Scientist: The target is a DUF7282 domain-containing protein from Roseobacteraceae, possibly just one domain of it, and the binder is an antibody Fv.

Target sequence: MAPAVEAVDQDVSNGVVSASKITAGENGWLVVHRTDAEMKPGPVVAYAPIRKGETTDVAAILQEEVASGDMLMLMIHAEAGGMKTGVFEYTLGATEDGPIKPDGKLVMTTITAQ

Starting binder: VH: EVQLQQSGAELVKPGASVKLSCTASGFNIKNFFMHWVKQRPEQGLEWIGRIEAYDGDIKYDPKFQGKATITADTSSNTAYLQLSSLTSEDTAVYYCARSFYLNYWGQGTTLTVSS VL: DIVLTQSQKFMSTSVGDRVSVTCKASQNVENFLAWYQQKPGQSPKALIYSASSRYSGVPDRFTGSGSGTDFTLTISNVQSEDLAEYFCQQAKSSPRTFGGGTKLEIK

Structure prediction before any mutation:
Amino acid sequence: MAPAVEAVDQDVSNGVVSASKITAGENGWLVVHRTDAEMKPGPVVAYAPIRKGETTDVAAILQEEVASGDMLMLMIHAEAGGMKTGVFEYTLGATEDGPIKPDGKLVMTTITAQ
Amino acid sequence: EVQLQQSGAELVKPGASVKLSCTASGFNIKNFFMHWVKQRPEQGLEWIGRIEAYDGDIKYDPKFQGKATITADTSSNTAYLQLSSLTSEDTAVYYCARSFYLNYWGQGTTLTVSS
Amino acid sequence: DIVLTQSQKFMSTSVGDRVSVTCKASQNVENFLAWYQQKPGQSPKALIYSASSRYSGVPDRFTGSGSGTDFTLTISNVQSEDLAEYFCQQAKSSPRTFGGGTKLEIK
């Protein structure tokens, strides 16, 4: 099953950002990063656990304000390395719960906050 | 509410340096791009650069490399623009703005470089 | 550098009219295009992001359209307070660049 994340531009003023569908090959995390037009992953602003398989309407709680026009990257991260505990352990550049890269590419999509 | 309060007008001599400030309230500058923009009456708006204070990533328009230095102090929630070796071409209004699309702008700081 | 050209530097119109301000990019910027309004003596105010999305509080008579290289800001039912200069900006690549501006005069 090829992993994927689908999301659309959306109003996030209620403090929630949602993927419309996630396909995961293993248990892991939906992780939301700030980003730019060059698709550089920035700081994490939200995360939610995901299970192997397809899941619709996966919501993550924003941990800080996101303004209209800001760009966000919704990305699949592994639950690997560390303790494999269901606790999100990622820091930028760490091996714990880091991004998955099937075929060497990040599994992600970008949205603009409305 | 979001505010960007810029430092007051400056009158400086050629060859000097100046450091302009932009203090944010209502949001944390660490979470947003902070941009600097130069405006002269006949030249329009020129993007100088921006800082992503989270990781210290800075981008400049090459025309301003060596002229401008952008920094941020997250503890004071303030972004700075330093301009060096001032000439009359540096006389302008300088704006700070936040976010990917520059969705909110400070009131501007007038810099006059004159003998 | 991506050059943004606003071919008309000045436009004159009357209250109630419909006007269109154009912006042409020298390279494909997708939808990474914003519009700003600057009234005399004021700082710029953001109107439109992502080519066509209006910020909260911006009157719906301001409409952004286009993608790629050709963009338009349309002001329908022009009001006297719309006297301003209008700038486009691309956010696709560094350095960010602005159009030269279009000054709208109201008769």

What is the site like?

Colleague: It is mostly loops on the target, mixing acidic residues (Asp36, Glu38, Glu64, Glu65, Asp70) with basic Arg34 and Lys40 and nonpolar spots around Pro43 and Met71. Every structure and binding effect we discuss is computed, not measured. Residues are numbered sequentially along each chain, without an antibody numbering scheme.

Scientist: The first design has serine in place of VH Lys30, which has no steady contact, and asparagine in place of VH Tyr54, which rests on target Pro43. What happens?

Colleague: Computed binding goes down sharply, and no reliable complex emerges. Small, polar asparagine probably cannot replace a ring lying against proline. The starting binder remains the template, the best design so far, on which new mutations are made.

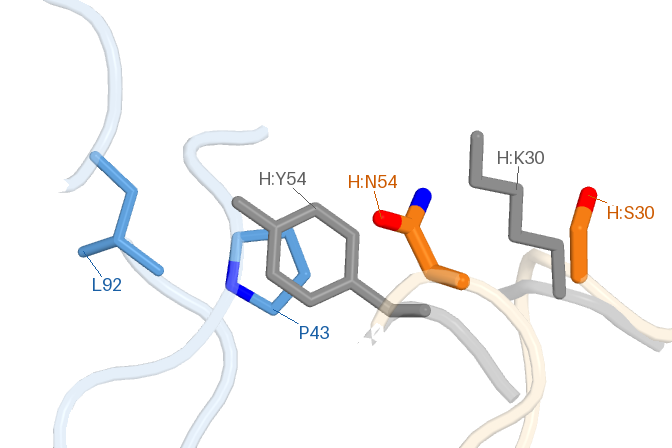
Asparagine in place of VH Tyr54 and serine in place of VH Lys30, with old side chains gray, new ones orange, and target Pro43 and Leu92 blue. Only one of the repeated predictions is pictured each time, with dashes for its possible hydrogen bonds; the text goes by what most predictions agree on, which may be fewer bonds.

Scientist: What about aspartate in place of VH Gly26, which grazes target Glu65, and proline in place of VL Tyr49, which covers target Ser68, Gly69, Thr112 and Gln114?

Colleague: That is predicted to be very harmful, leaving the binder's position uncertain. Proline removes a broad contact surface and may distort the framework, while aspartate may repel Glu65.

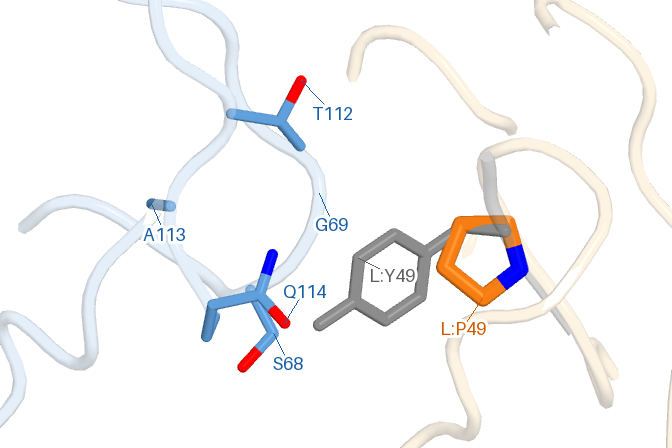
Proline in place of VL Tyr49, overlaid on the template's pose near target Ser68, Gly69, Thr112 and Gln114.

Scientist: Take tyrosine in place of VH Phe33 and arginine in place of VH Phe100. Both old rings touch target Asp36, and Phe100 also meets target Ala37 and Met71.

Colleague: The pair is expected to hurt badly, and yields no dependable structure. Despite the nearby acid, arginine may suit the nonpolar Ala37 and Met71 poorly.

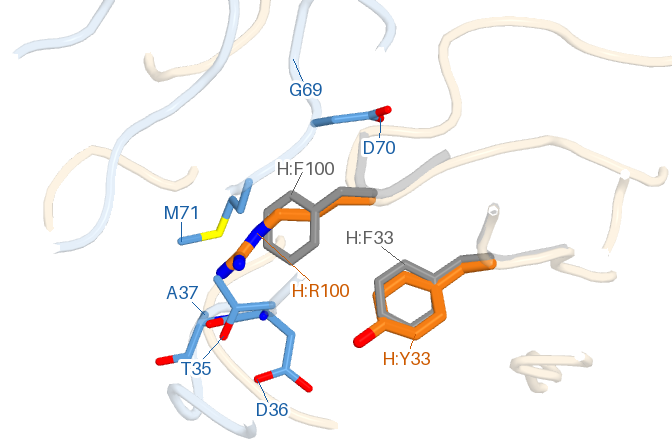
Arginine in place of VH Phe100 and tyrosine in place of VH Phe33, overlaid on the template's pose near target Asp36, Ala37 and Met71.

Scientist: Now VH has asparagine in place of Glu52, phenylalanine in place of Tyr54 and serine in place of Asp57, and VL has arginine in place of Lys92. On the target, both acids form salt bridges with Lys40, the tyrosine meets Pro43, and the lysine brushes Ala37.

Colleague: Computed binding goes down. Phenylalanine keeps the Pro43 contact and arginine only skims the target. Both salt bridges vanish, as do VH Asp55's bridge to Lys40 and VH Phe33's contact with target Asp36. Losing the charge pairing around Lys40 is a plausible cause.

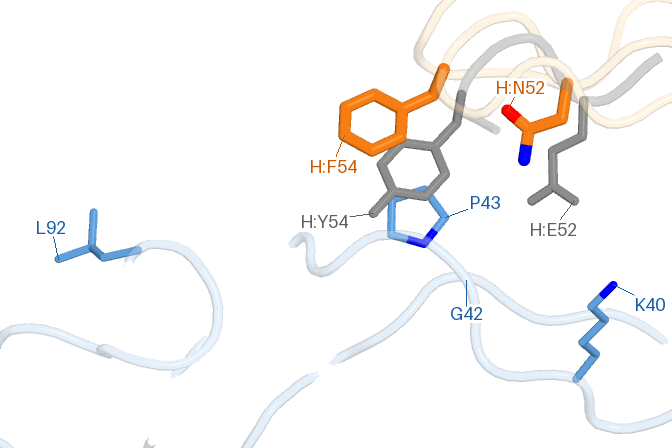
Phenylalanine in place of VH Tyr54 and asparagine in place of VH Glu52, near target Lys40 and Pro43.

Scientist: Suppose VH has valine in place of Phe33 and arginine in place of Tyr54, while VL has glycine in place of Phe32 and threonine in place of Ser94. Those rings cover target Asp36, Pro43, Ala37 and Met71, and the serine grazes target Glu38.

Colleague: This is predicted to be very harmful, with no convincing docking. Removing so much aromatic surface probably leaves too little to hold the site.

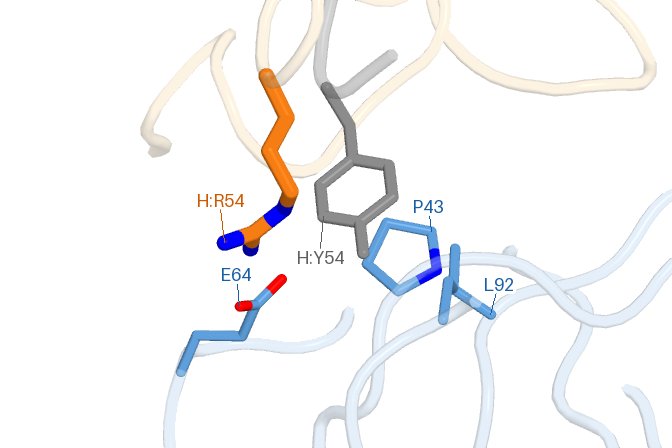
Arginine in place of VH Tyr54, near target Pro43, Glu64 and Leu92.

Scientist: And valine in place of VH Asp55, which pairs with target Lys40, plus asparagine in place of VL Tyr55, which lies against target Ser68?

Colleague: Computed binding goes down steeply, and the arrangement is unresolved. The lost charge, the lost ring or both could be responsible.

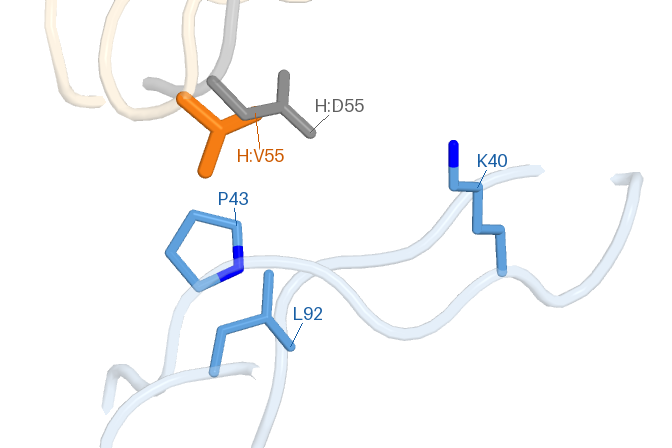
Valine in place of VH Asp55, near target Lys40, Pro43 and Leu92.

Scientist: Consider threonine in place of VH Asn31 and serine in place of VH Asp57. The asparagine has a backbone hydrogen bond to target Arg34 and touches target Glu64, while the aspartate pairs with target Lys40.

Colleague: These mutations are predicted to be helpful, and both enter the template. Threonine keeps asparagine's contacts, and VH Phe32 gains target Glu65. Serine gives up the salt bridge, so that particular bridge seems dispensable, though neither mutation can be credited alone.

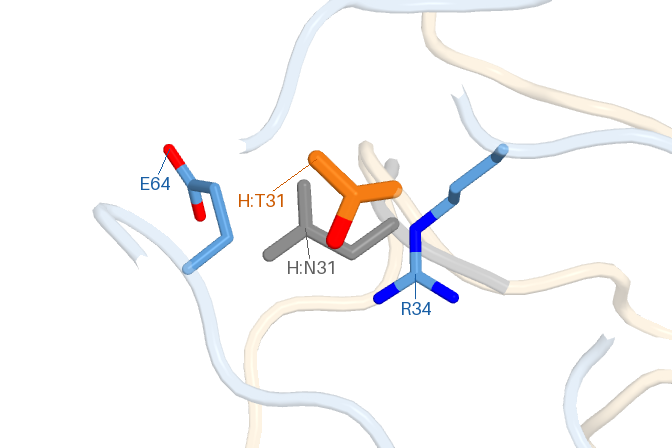
Threonine in place of VH Asn31, near target Arg34 and Glu64.

Scientist: On this template, how do serine in place of VH Lys30 and asparagine in place of VH Tyr54 fare? The lysine still lacks a steady partner, and the tyrosine now covers target Gly42, Pro43 and Leu92.

Colleague: Again they are expected to hurt greatly, with no trustworthy complex. That largely nonpolar patch probably needs the ring.

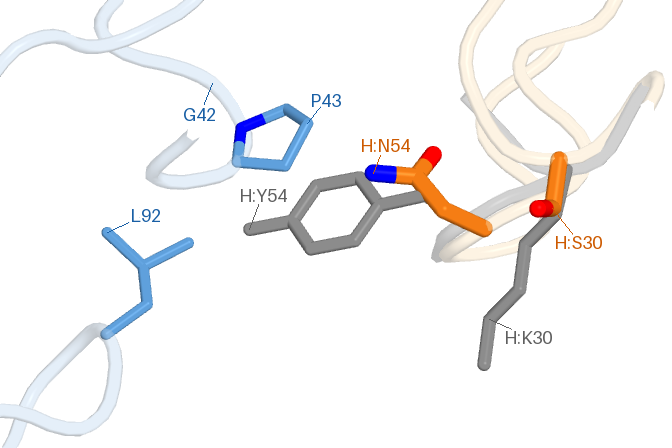
Asparagine in place of VH Tyr54 and serine in place of VH Lys30, overlaid on the template's pose near target Gly42, Pro43 and Leu92.

Scientist: Next is leucine in place of VH Ser99, which brushes target Ala67 and Asp70, with tryptophan in place of VL Ser50, which brushes target Thr112.

Colleague: Computed binding goes far down, and the binder has no clear placement. Bulky nonpolar side chains may crowd these spots, and leucine offers Asp70 no polar partner.

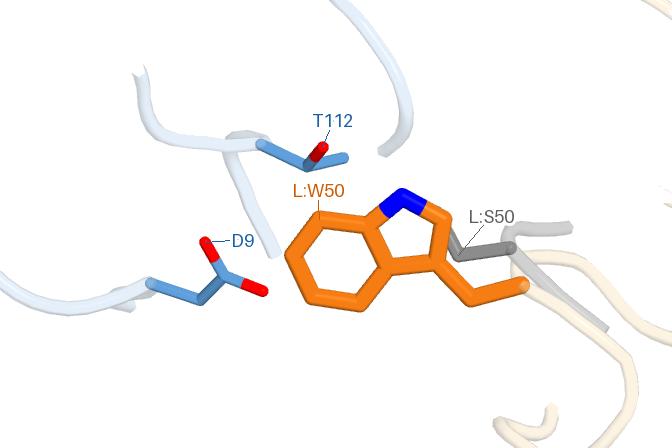
Tryptophan in place of VL Ser50, overlaid on the template's pose near target Asp9 and Thr112.

Scientist: What if VH has tyrosine in place of Thr31, asparagine in place of Ser99 and isoleucine in place of Asn103, with alanine in place of VL Ser94? The threonine contacts target Arg34 and Glu64. The other VH residues skim target Ala67, Ser68 and Asp70 between them, and the VL serine skims target Glu38.

Colleague: Computed binding goes up, and this becomes the template. Tyr31 keeps threonine's contacts, Asn99 sits against Asp70 and hydrogen-bonds to it, and Ile103 and Ala94 touch only lightly. VH Phe33 gains target Arg34 and Thr35, VH Phe32 trades target Glu65 for Glu64, and VL Tyr49 loses target Thr112. An amide donating a hydrogen bond to a carboxylate is a plausible contributor, but its effect is not isolated.

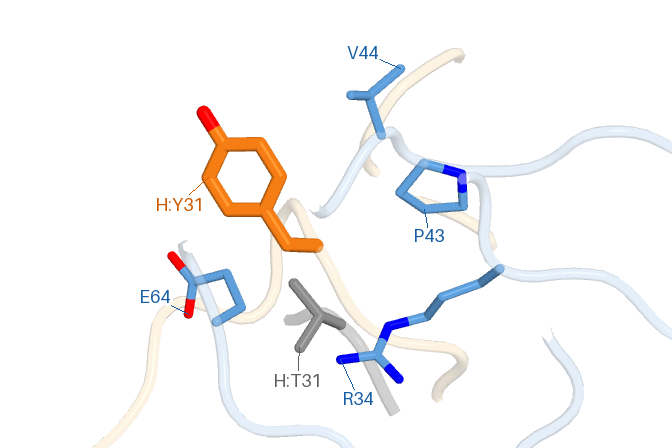
Tyrosine in place of VH Thr31, near target Arg34, Pro43, Val44 and Glu64.

Scientist: How about tyrosine in place of VH Phe33, now against target Arg34 and Thr35, and asparagine in place of VH Tyr54, against target Pro43, Val44 and Leu92?

Colleague: The combination is predicted to be very harmful. Tyr33 keeps the old contacts and adds Pro43, but Asn54 has no steady partner. Uncovering the nonpolar patch looks the likelier cause, although the added hydroxyl may also cost something.

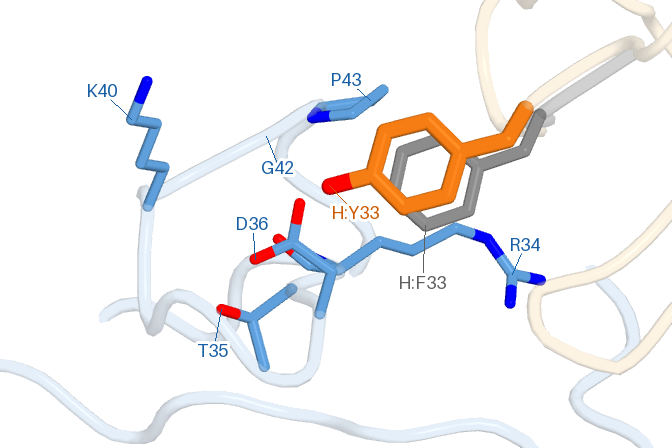
Tyrosine in place of VH Phe33, near target Arg34, Thr35 and Pro43.

Scientist: Here VH has aspartate in place of Tyr31, methionine in place of Tyr54 and isoleucine in place of Asn99, and VL has phenylalanine in place of Lys92. In order, the old residues meet target Arg34 and Glu64, the Pro43 patch, Asp70 and, faintly, Ala37.

Colleague: That is expected to hurt severely, and no credible structure results. Aspartate may repel Glu64, and isoleucine's side chain cannot hydrogen-bond to Asp70.

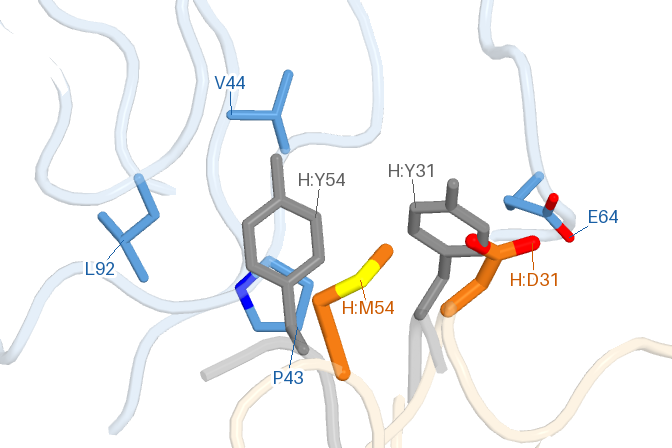
Aspartate in place of VH Tyr31 and methionine in place of VH Tyr54, overlaid on the template's pose near target Pro43, Val44, Glu64 and Leu92.

Scientist: And serine in place of VH Phe33, which touches target Arg34 and Thr35, with valine in place of VH Phe100, which touches target Asp36 and Met71?

Colleague: Computed binding goes down a long way. Valine retains its partners, but serine makes no steady contact. VH Arg50 also loses a salt bridge to Asp36, and VH Glu52 ends up near that like charge. The ring at 33 may therefore support its neighbours as well as touching the target.

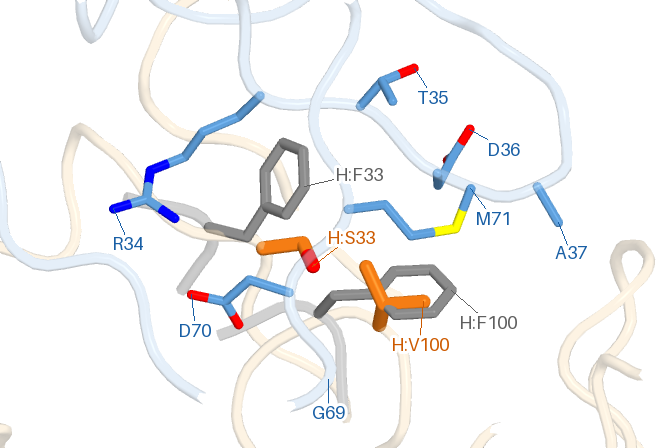
Valine in place of VH Phe100 and serine in place of VH Phe33, near target Arg34, Thr35, Asp36 and Met71.

Scientist: Now VH has glutamate in place of Lys30, isoleucine in place of Phe32 and arginine in place of Tyr104, with asparagine in place of VL Tyr55. On the target, Lys30 grazes Pro43, Phe32 meets Arg34 and Glu64, Tyr104 grazes Glu65, and Tyr55 meets Ser68.

Colleague: These are predicted to be very harmful, leaving the docking uncertain. Losing the rings at VH 32 and VL 55 may matter most, since they make the firmer contacts.

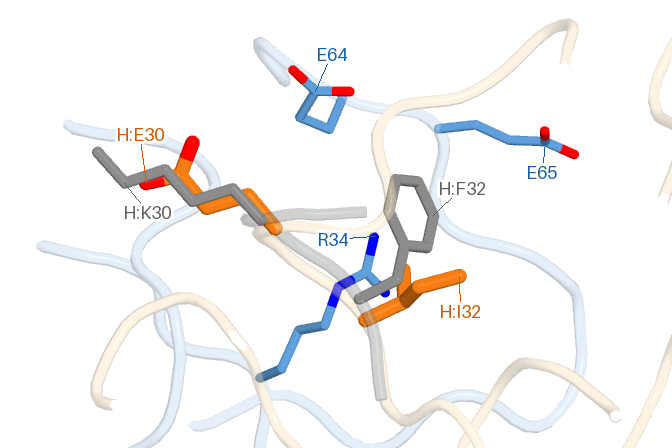
Isoleucine in place of VH Phe32 and glutamate in place of VH Lys30, overlaid on the template's pose near target Arg34, Glu64 and Glu65.

Scientist: What follows from tyrosine in place of VH Lys59, which forms a salt bridge with target Glu38, and histidine in place of VL Arg96, which has no steady contact?

Colleague: They are expected to help, and the template takes both. Tyr59 lies against target Lys40, while His96 still lacks a steady partner. Glu38 now touches VL Ser93 and has a backbone hydrogen bond with VL Ala94, and VH Arg50 settles against target Asp36. This closer fit may outweigh the lost salt bridge.

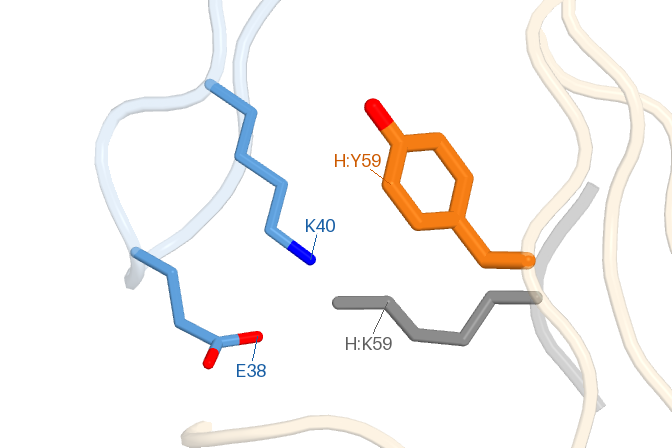
Tyrosine in place of VH Lys59, near target Glu38 and Lys40.

Scientist: Take methionine in place of VH Phe100, against target Asp36 and Met71, and lysine in place of VH Tyr104, just reaching target Glu65.

Colleague: The pair is predicted to be harmless, with binding about unchanged, so the template stays. Methionine keeps the ring's partners, lysine has no steady contact, and VH Arg50 fits less snugly against Asp36. A flexible nonpolar side chain apparently can serve at 100.

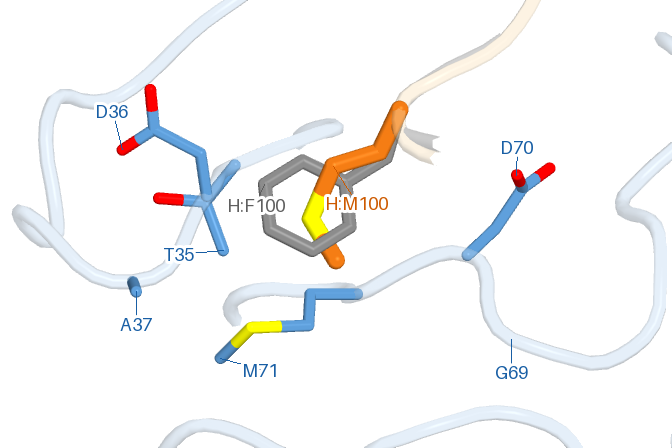
Methionine in place of VH Phe100, near target Asp36 and Met71.

Scientist: Suppose VH has tyrosine in place of Phe32, phenylalanine in place of Arg50 and asparagine in place of Tyr104, with isoleucine in place of VL Phe32. On the target, VH Phe32 meets Arg34, Glu64 and Glu65, the arginine pairs with Asp36, the tyrosine skims Glu65, and VL Phe32 covers Ala37 and Met71.

Colleague: Computed binding goes down heavily, without a reliable complex. Taking away Asp36's positive partner is one likely cost, and losing the VL ring may be another.

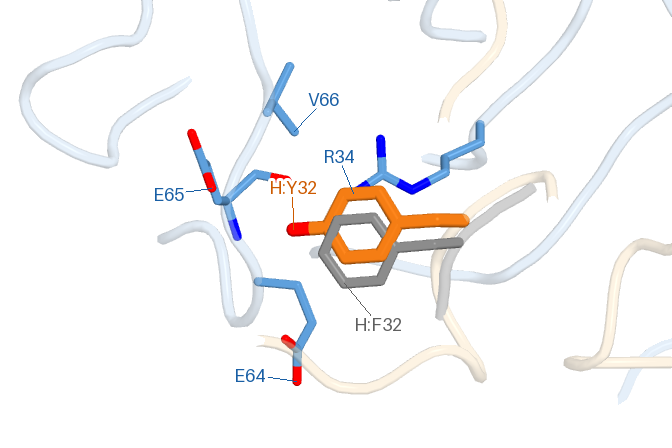
Tyrosine in place of VH Phe32, overlaid on the template's pose near target Arg34, Glu64 and Glu65.

Scientist: And alanine in place of VH Tyr59, which rests on target Lys40, with tryptophan in place of VL Tyr55, which rests on target Ser68?

Colleague: That is expected to hurt greatly, and the binder's position becomes unclear. Alanine is probably too short to reach Lys40, while tryptophan may be too large beside Ser68.

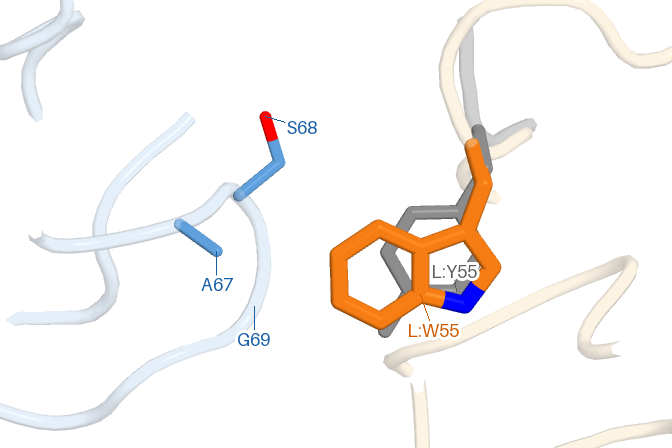
Tryptophan in place of VL Tyr55, overlaid on the template's pose near target Ala67, Ser68 and Gly69.

Scientist: Which design is best overall?

Colleague: The current template, with VH Tyr31, Ser57, Tyr59, Asn99 and Ile103, and VL Ala94 and His96. Its predicted binding is far better than the starting binder's, and its interface is modelled with confidence.

Its sequence: VH: EVQLQQSGAELVKPGASVKLSCTASGFNIKYFFMHWVKQRPEQGLEWIGRIEAYDGSIYYDPKFQGKATITADTSSNTAYLQLSSLTSEDTAVYYCARNFYLIYWGQGTTLTVSS VL: DIVLTQSQKFMSTSVGDRVSVTCKASQNVENFLAWYQQKPGQSPKALIYSASSRYSGVPDRFTGSGSGTDFTLTISNVQSEDLAEYFCQQAKSAPHTFGGGTKLEIK

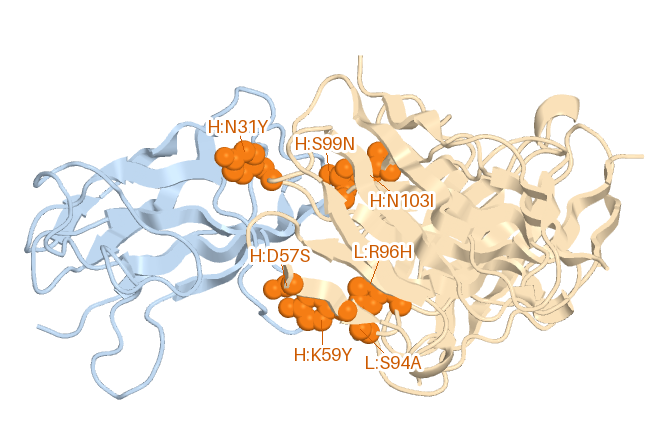
The whole final complex, with the target pale blue, the binder pale orange, and side chains that differ from the start as orange spheres.

Scientist: So what does this target want from a binder?

Colleague: The mutations come in groups, so individual roles are inferred, but the predictions favor broad aromatic contact. In VH, that means rings at 32 and 33 around target Arg34, tyrosine at 54 on target Pro43, Val44 and Leu92, and tyrosine at 59 along target Lys40. VH 100 suits phenylalanine or methionine against target Met71. In VL, Phe32 covers target Ala37 and Met71, while Tyr49 and Tyr55 join VH Tyr101 around target Ser68 and Gly69.

They also favor well-placed polar partners: VH Arg50 for target Asp36, VH Arg98 for target Glu65, and VH Asn99 for target Asp70. Backbone hydrogen bonds link VH Tyr31 to target Arg34 and VL Ala94 to target Glu38, whereas the original salt bridges from VH 57 and 59 appear expendable.

The predictions disfavor designs that swap contacting rings for small or charged residues, strip away all the salt bridges to target Lys40 while it has no other partner, add acids beside target Glu64 and Glu65, or put bulky nonpolar groups at VH 99 and VL 50.